# Mutating an antibody Fv against a sigma-70 region 4 domain protein

The target was an RNA polymerase sigma-70 region 4 domain-containing protein from Gammaproteobacteria, possibly just one domain of it. The site was a largely helical surface with adjoining loops, mixing hydrophobic, polar and charged side chains.

Target sequence: MKKSTRAEIDAQISALATGVTLTAQAIQQQKALSNATAKATWETLSRREKPVFVKSLRGDGYTQSEIGEMVGRSQSAISQYEKKYDSQNPKKDD

Starting Fv: VH: EVQLVESGGGLVQPGGSLRLSCAASGYISFGVLIHWVRQAPGKGLEWVARVVLGIGIKSYNQKFKGRFTLSVDNSKNTAYLQMNSLRAEDTAVYYCAREYGSWWGQGTLVTVSS VL: DIQMTQSPSSLSASVGDRVTITCRSSQSIYDDDGYTQLHWYQQKPGKAPKLLIYTVSNLQSGVPSRFSGSGSGTDFTLTISSLQPEDFATYFCSQQYDDTDTFGQGTKVEIK

This is the structural model for those sequences.
Amino acid sequence: MKKSTRAEIDAQISALATGVTLTAQAIQQQKALSNATAKATWETLSRREKPVFVKSLRGDGYTQSEIGEMVGRSQSAISQYEKKYDSQNPKKDD
Amino acid sequence: EVQLVESGGGLVQPGGSLRLSCAASGYISFGVLIHWVRQAPGKGLEWVARVVLGIGIKSYNQKFKGRFTLSVDNSKNTAYLQMNSLRAEDTAVYYCAREYGSWWGQGTLVTVSS
Amino acid sequence: DIQMTQSPSSLSASVGDRVTITCRSSQSIYDDDGYTQLHWYQQKPGKAPKLLIYTVSNLQSGVPSRFSGSGSGTDFTLTISSLQPEDFATYFCSQQYDDTDTFGQGTKVEIK
Repeated sequence: MKKSTRAEIDAQISALATGVTLTAQAIQQQKALSNATAKATWETLSRREKPVFVKSLRGDGYTQSEIGEMVGRSQSAISQYEKKYDSQNPKKDD
Repeated sequence: EVQLVESGGGLVQPGGSLRLSCAASGYISFGVLIHWVRQAPGKGLEWVARVVLGIGIKSYNQKFKGRFTLSVDNSKNTAYLQMNSLRAEDTAVYYCAREYGSWWGQGTLVTVSS
Repeated sequence: DIQMTQSPSSLSASVGDRVTITCRSSQSIYDDDGYTQLHWYQQKPGKAPKLLIYTVSNLQSGVPSRFSGSGSGTDFTLTISSLQPEDFATYFCSQQYDDTDTFGQGTKVEIK
């Protein structure tokens, strides 16, 4: 069985989109709860774990701006974490 | 809204093994971080380990090096703590908690005694 | 590991008293990311801990406003502005700055 992914989370939010005028509010509430969890996890990670978290989400298809929104940081802060990961894990053909 | 339920505690002899479970229920967002924290009778809190569900980042208190390991079943939103080579001083209530502790389970008692 | 030292280890107080508990880290826990991962918990006998304050000074949802947190660098304070009967408990701080989380040894607040 697949673990929860970005696509599965988006699909759960989309399934809540059926129905009356409260559907848009339900979608926004589910996105806010997802961001609150990501932010809480981010705030718990050590400084050495944060680059790994960023790189993992990048590999799952999230943009730096999307990660920034999730964890409450600017896109440029997320970019610096990704650069930190890359400097610590250089490509073999370097 | 996310609840954590620990299970798997019990009485075990010194040198034995036990696997604890921390099952998360309710709506689970991607990236939930689960801690294991223990508390010996009459004592304070001691951090054991943490894991990020889905991503698999794990960190351990080195005090337990080689004896305690984490694993995850993402399909069940469950973290496991495998405890090997148990000693009397491992007797404690074992809690799981989210992130910075926004939610704690009720704990599961592990007693290591002859 | 970063050691967290709480003071006092115990205290006796009356309802209505202002209570201050301190937590000192063995090194600065200020993160370059701008966060300080210092949290406060309340624990009553036979119960799991409950989060009061996260990241130094942020009050957790549902926690009464008589609880507040402050501090920076290595010195942190939990304050209860007017102690209530339900506040008699043990309080812990924790840090999550490095790869190993640590807790203070706890402060027991007892009725006088």

All structures and binding effects described here were computed, and none was measured. Antibody residues carry H: or L: for the heavy or light chain, while target residues have no prefix. Numbering runs sequentially along each chain rather than following an antibody scheme.

In the starting model, the heavy chain lay against T41, T44, F53 and L57 and made polar contacts with E49. The light chain met E43, the loop from S46 to R48, and R73. Each round mutated the baseline, meaning the best design so far.

## Round 1: H:F30R and H:E99Q

With H:F30R in CDR-H1 and H:E99Q in CDR-H3, the design ranked about level with the baseline. The arginine traded phenylalanine's packing on I9 and L57 for contact with K31 and a salt bridge to D60. The glutamine stayed against A40 and hydrogen-bonded to T41. New polar contacts may have offset lost hydrophobic ones, and neither mutation was kept.

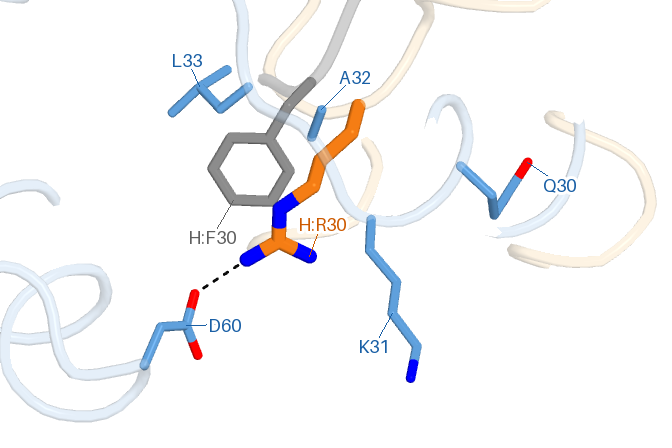
H:F30R near K31 and D60, with the old binder laid onto the new pose, the old side chain gray, the new one orange and target residues blue. Dashes in these pictures mark polar contacts in a single prediction; the text follows the consensus of the predictions, so the two can differ.

## Round 2: H:V32D and H:L33I

The predicted effect of H:V32D and H:L33I, neighbours in CDR-H1, was strongly negative. H:V32 had only grazed T37 and T41, while H:L33 had rested against T41, T44 and L45. The variant could not be placed reliably, so the cause remained uncertain. Burying a charge or moving a side-chain branch nearer the backbone might have disturbed the loop.

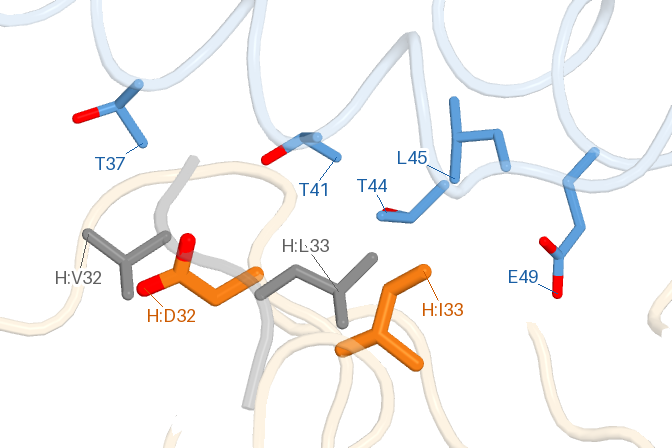
H:V32D and H:L33I with T37, T41, T44 and L45.

## Round 3: H:E99D

H:E99D, which shortened a CDR-H3 acid by one carbon, was predicted to bind more weakly. Glutamate had lain against A40 and T41, whereas aspartate touched T44. Contacts formed elsewhere, but H:V52 lost T41 and H:F30 lost I9. Since the charge was unchanged and the equally long glutamine had appeared tolerable in round 1, reach probably mattered here.

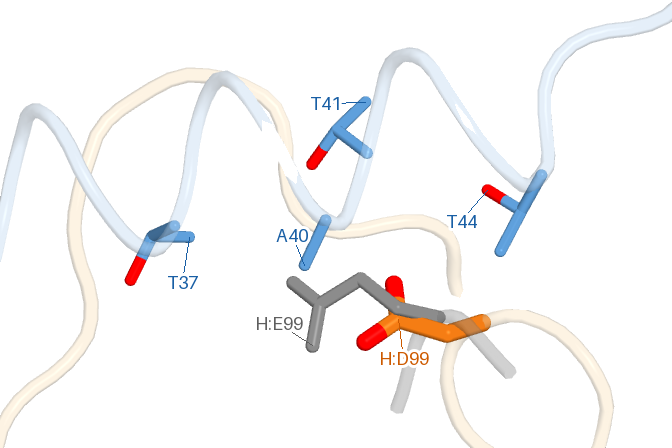
H:E99D beside A40, T41 and T44.

## Round 4: H:R50P

H:R50P in CDR-H2 came out far behind in the prediction. The arginine had formed a salt bridge with E49, and the variant had no dependable binding geometry. Proline cannot pair with an acid and also restricts the backbone, so either change could have been responsible.

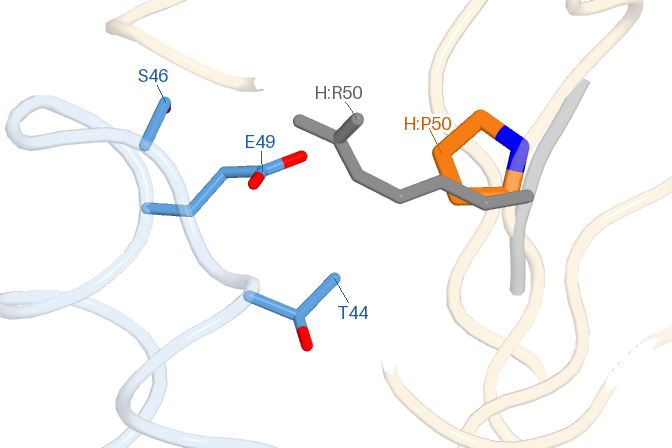
H:R50P near T44, S46 and E49, with the variant laid onto the earlier design's pose.

## Round 5: H:G54A and L:Y54R

Combining H:G54A in CDR-H2 with the framework mutation L:Y54R gave a design that ranked worse, leaving the starting Fv as the baseline. The glycine had only brushed K3, and the tyrosine had made no consistent target contact. With the variant's placement uncertain, the contacts did not explain the result.

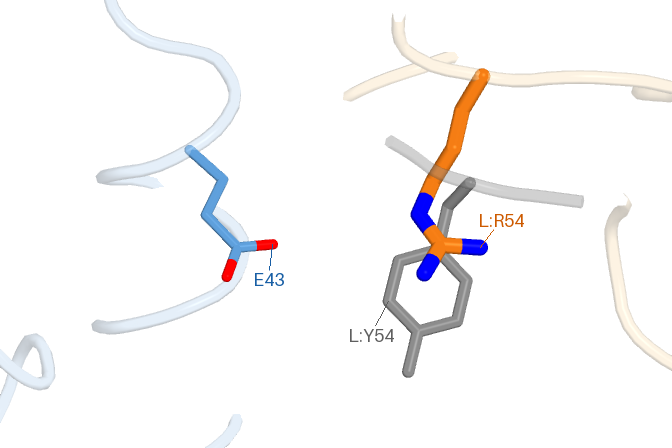
L:Y54R shown with E43.

## Round 6: H:G54D and L:Y35D

H:G54D in CDR-H2 and L:Y35D in CDR-L1 had a positive predicted effect, and both entered the baseline. Where glycine had offered almost nothing, H:D54 lay against K31 and formed a salt bridge with it. H:N77 also gained a hydrogen bond to that lysine.

L:D35 gave up tyrosine's packing on W42, E43 and R73 and put a negative charge near E43. That looked unfavorable, making the K31 pairing the more obvious explanation, but neither mutation was tested alone.

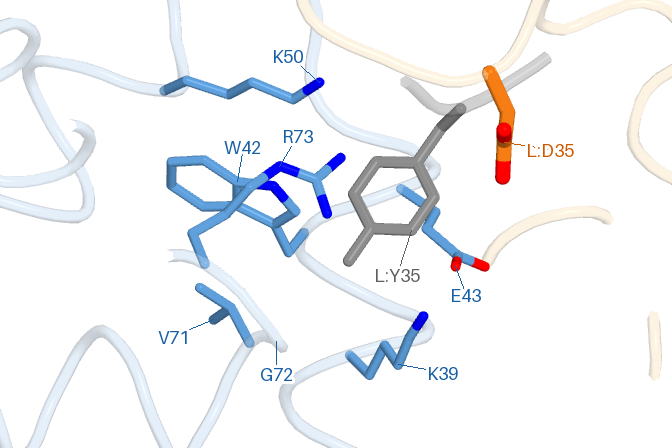
L:Y35D among W42, E43, K50 and R73.

## Round 7: H:G31L

With H:G31L in CDR-H1, the design was predicted to bind more tightly and became the baseline. Leucine preserved glycine's backbone hydrogen bond to T41 and added side-chain packing against F53 and L57. Nearby, H:I28 gained contact with L33 and S34, and H:F30 with Y62. The gain belonged to this one mutation, probably because leucine covered hydrophobic helix surface that glycine could not reach.

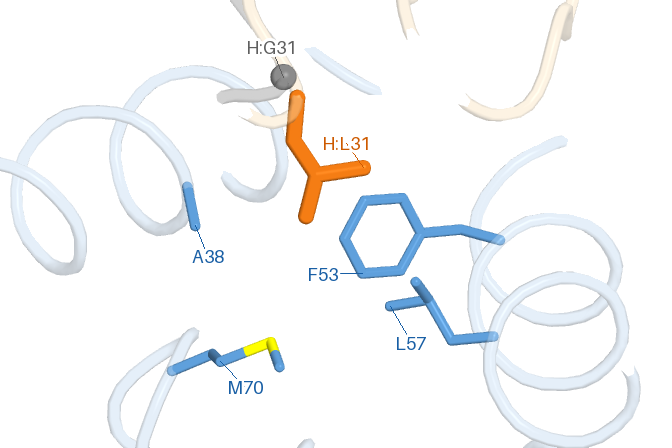
H:G31L with A38, F53, L57 and M70.

## Round 8: L:Y97W

L:Y97W in CDR-L3 left the ranking essentially unchanged and was not adopted. In the baseline, the tyrosine only skimmed S46, while tryptophan settled against R47. Aromatic rings can stack favorably on arginine, but changes elsewhere, including the loss of the H:I28 contacts, may have cancelled any benefit.

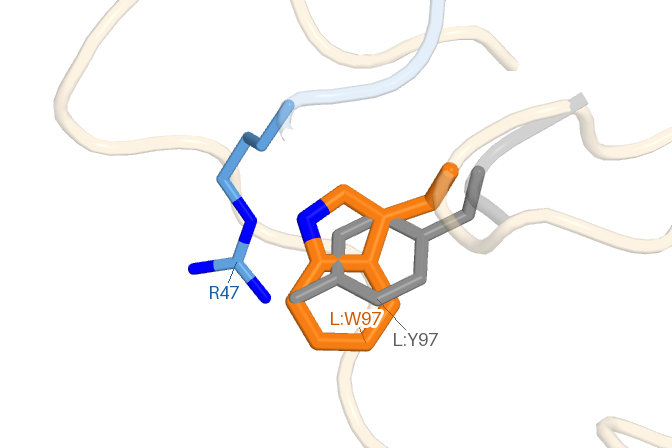
L:Y97W next to R47.

## Round 9: H:I57T and L:D99K

The variant carrying H:I57T in CDR-H2 and L:D99K in CDR-L3 ranked far worse. Isoleucine had covered E49, V52 and F53, but the smaller, more polar threonine reached only V52. Lysine still touched R48, yet lost aspartate's salt bridge to it and hydrogen bond to S46. Removing an acid from beside E49 apparently did not compensate. Either mutation, or both, could have caused the drop.

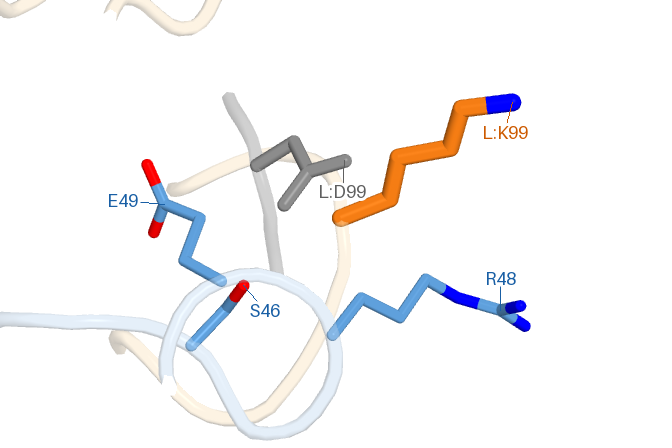
L:D99K near S46, R48 and E49.

## Round 10: L:D98W

The predicted effect of L:D98W in CDR-L3 was roughly neutral, so the baseline stood. Aspartate had scarcely reached S46, whereas tryptophan made a backbone hydrogen bond to it and lay against R47 and R48. As in round 8, the H:I28 contacts disappeared, and a larger ring beside this loop brought no net gain.

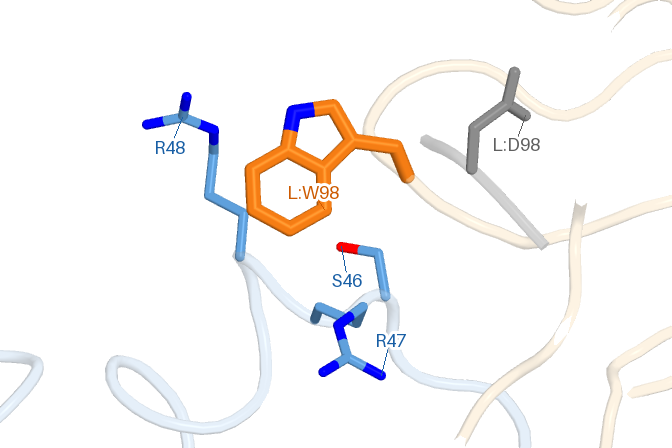
L:D98W alongside S46, R47 and R48.

## Round 11: H:L33Y and H:S59A

H:L33Y in CDR-H1 with H:S59A in CDR-H2 was predicted to bind much more weakly. Tyrosine retained packing on T41 and T44, reached L45 and hydrogen-bonded to E49, but lost leucine's backbone hydrogen bond to T41. Alanine removed serine's hydrogen bond to E49. CDR-H3 also lost contacts with T37, A40 and T41, suggesting that the bulky ring shifted the fit, although the missing serine hydroxyl could also have been to blame.

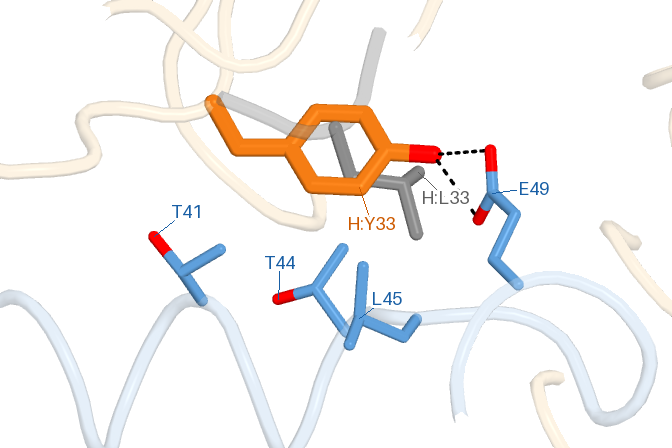
H:L33Y with T41, T44, L45 and E49.

## Round 12: H:L31G and H:I55L

The reversion H:L31G, paired with H:I55L in CDR-H2, came out far behind in the prediction. Glycine kept the backbone bond to T41 but surrendered F53 and L57. At H:55, leucine stayed on F53 and exchanged S56 for L57. Given round 7, losing H:L31 probably accounted for part of the decline, while H:I55L's own share was unclear.

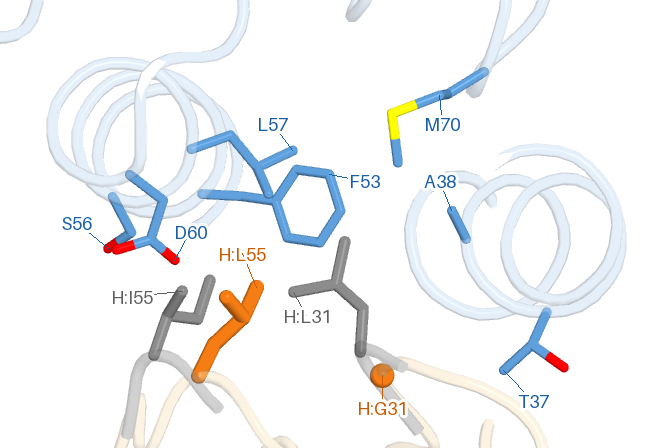
H:L31G and H:I55L around A38, F53, S56 and L57.

## Round 13: H:I57Y and L:D98E

Together, H:I57Y in CDR-H2 and L:D98E in CDR-L3 had a large negative predicted effect. Tyrosine still lay against E49 and V52 and added a hydrogen bond to E49, but lost F53. Glutamate replaced a marginal S46 contact with a salt bridge to R48, while L:D31 lost its bridge to R47. Both replacements of H:I57 had now lost F53 and fared poorly, suggesting that this contact mattered, though each came with a second mutation.

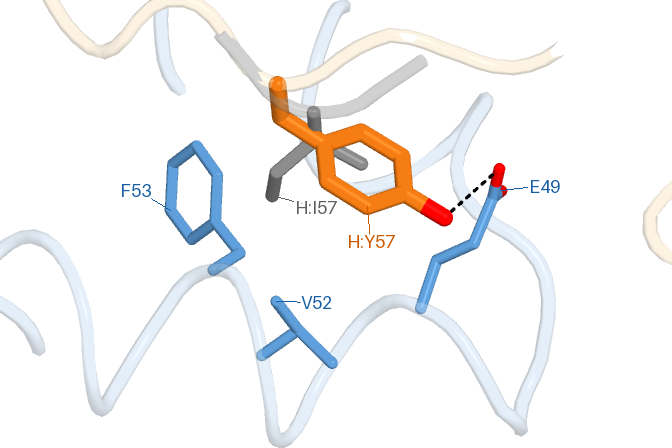
H:I57Y beside E49, V52 and F53.

## Round 14: H:H35Y and L:Q37K

H:H35Y in CDR-H1 and L:Q37K in CDR-L1 came out about even with the baseline and were not retained. Tyrosine rested on T44, which histidine had hardly touched. Lysine also met T44 and hydrogen-bonded to the backbone of L45, where glutamine had bonded to that of E43. Its positive charge sat near K50, possibly offsetting the added packing.

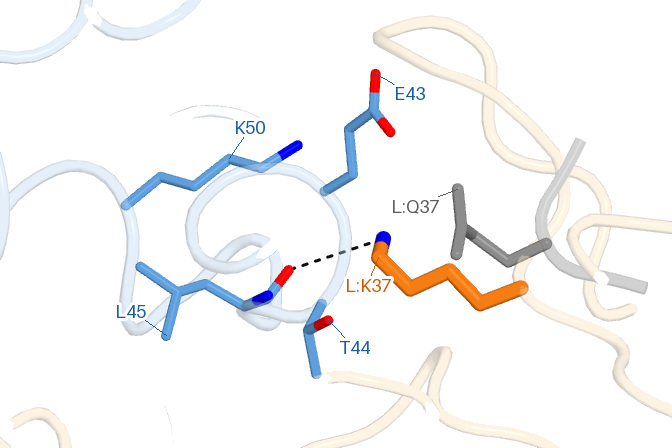
L:Q37K with E43, T44, L45 and K50.

## Round 15: H:Y100R and L:Q96T

The design with H:Y100R in CDR-H3 and L:Q96T in CDR-L3 ranked better and became the baseline. Tyrosine had leaned on A40, whereas arginine formed a salt bridge with E43 and a backbone hydrogen bond to T44. Threonine fitted against S46, replacing glutamine's faint contact with T44. Complementing an acid on the helix and seating a compact side chain by the loop were both plausible gains, and this round did not separate them.

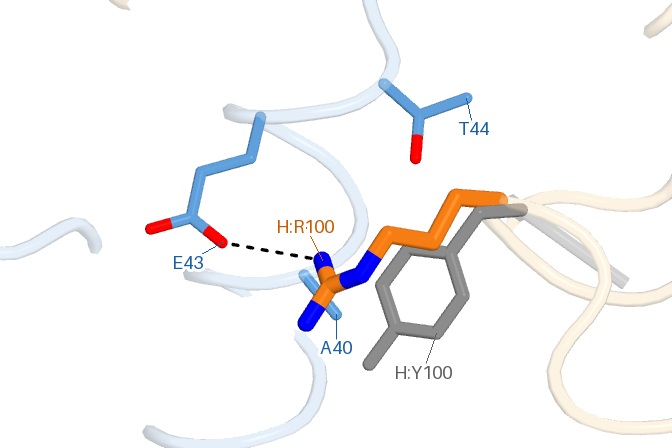
H:Y100R near A40, E43 and T44.

## Round 16: L:D35Y and L:T96Q

Restoring two original light-chain residues through L:D35Y and L:T96Q had a negative predicted effect, so the baseline held. Neither residue at L:35 made consistent target contact in this setting. At L:96, glutamine lost threonine's packing on S46, and H:R100 also lost its backbone bond to T44. This hinted that L:T96 helped seat the interface, although a contribution from L:D35 could not be excluded.

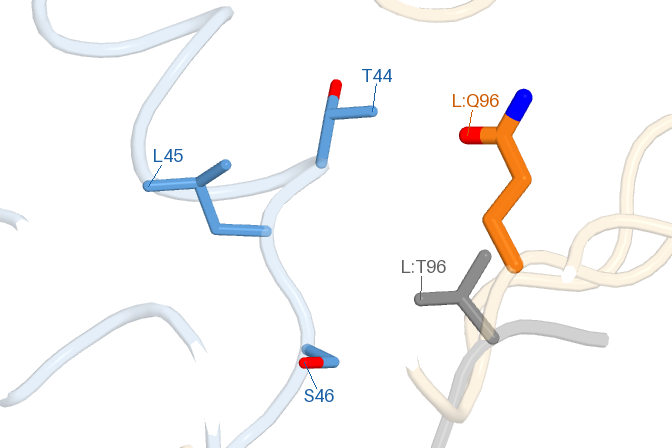
L:T96Q beside T44, L45 and S46.

## The resulting design

The best design came from round 15 and carried H:G31L, H:G54D, H:Y100R, L:Y35D and L:Q96T. It ranked far better than the start, and its interface was predicted with confidence.

Final Fv: VH: EVQLVESGGGLVQPGGSLRLSCAASGYISFLVLIHWVRQAPGKGLEWVARVVLDIGIKSYNQKFKGRFTLSVDNSKNTAYLQMNSLRAEDTAVYYCARERGSWWGQGTLVTVSS VL: DIQMTQSPSSLSASVGDRVTITCRSSQSIYDDDGDTQLHWYQQKPGKAPKLLIYTVSNLQSGVPSRFSGSGSGTDFTLTISSLQPEDFATYFCSQTYDDTDTFGQGTKVEIK

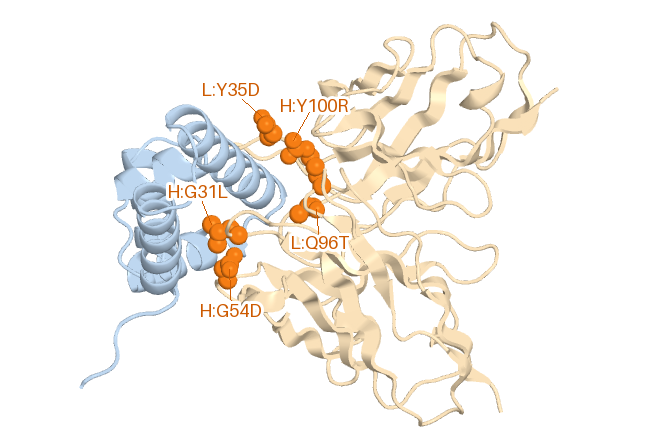
The whole final complex, with the target pale blue, the binder pale orange and side chains that differ from the start as orange spheres.

## What this target wants from a binder

The predictions favored hydrophobic cover over V52, F53 and L57, supplied by H:F30, H:L31, H:I55 and H:I57. Leucine at H:31 had the clearest support because it improved the ranking on its own. Along A40, T41 and T44, the favored design retained leucine at H:33 and a side chain of glutamate's length at H:99.

Around that patch, the predictions favored complementary polar groups. H:R50 and H:S59 engaged E49, and H:R100 paired with E43, accompanied by the compact L:T96 at S46. The acids L:D33, L:D98 and L:D99 met R73, R47 and R48, respectively. H:D54 and L:D35 helped as a pair, but neither was among the final interface contacts, so their roles remained uncertain.

The predictions argued directly against proline at H:50 and aspartate at H:99. Less conclusive evidence from paired mutations argued against aspartate at H:32, replacing H:L33, H:I57 or H:S59, and reversing the charge at L:99. Tryptophans in CDR-L3 added local contacts without improving predicted binding.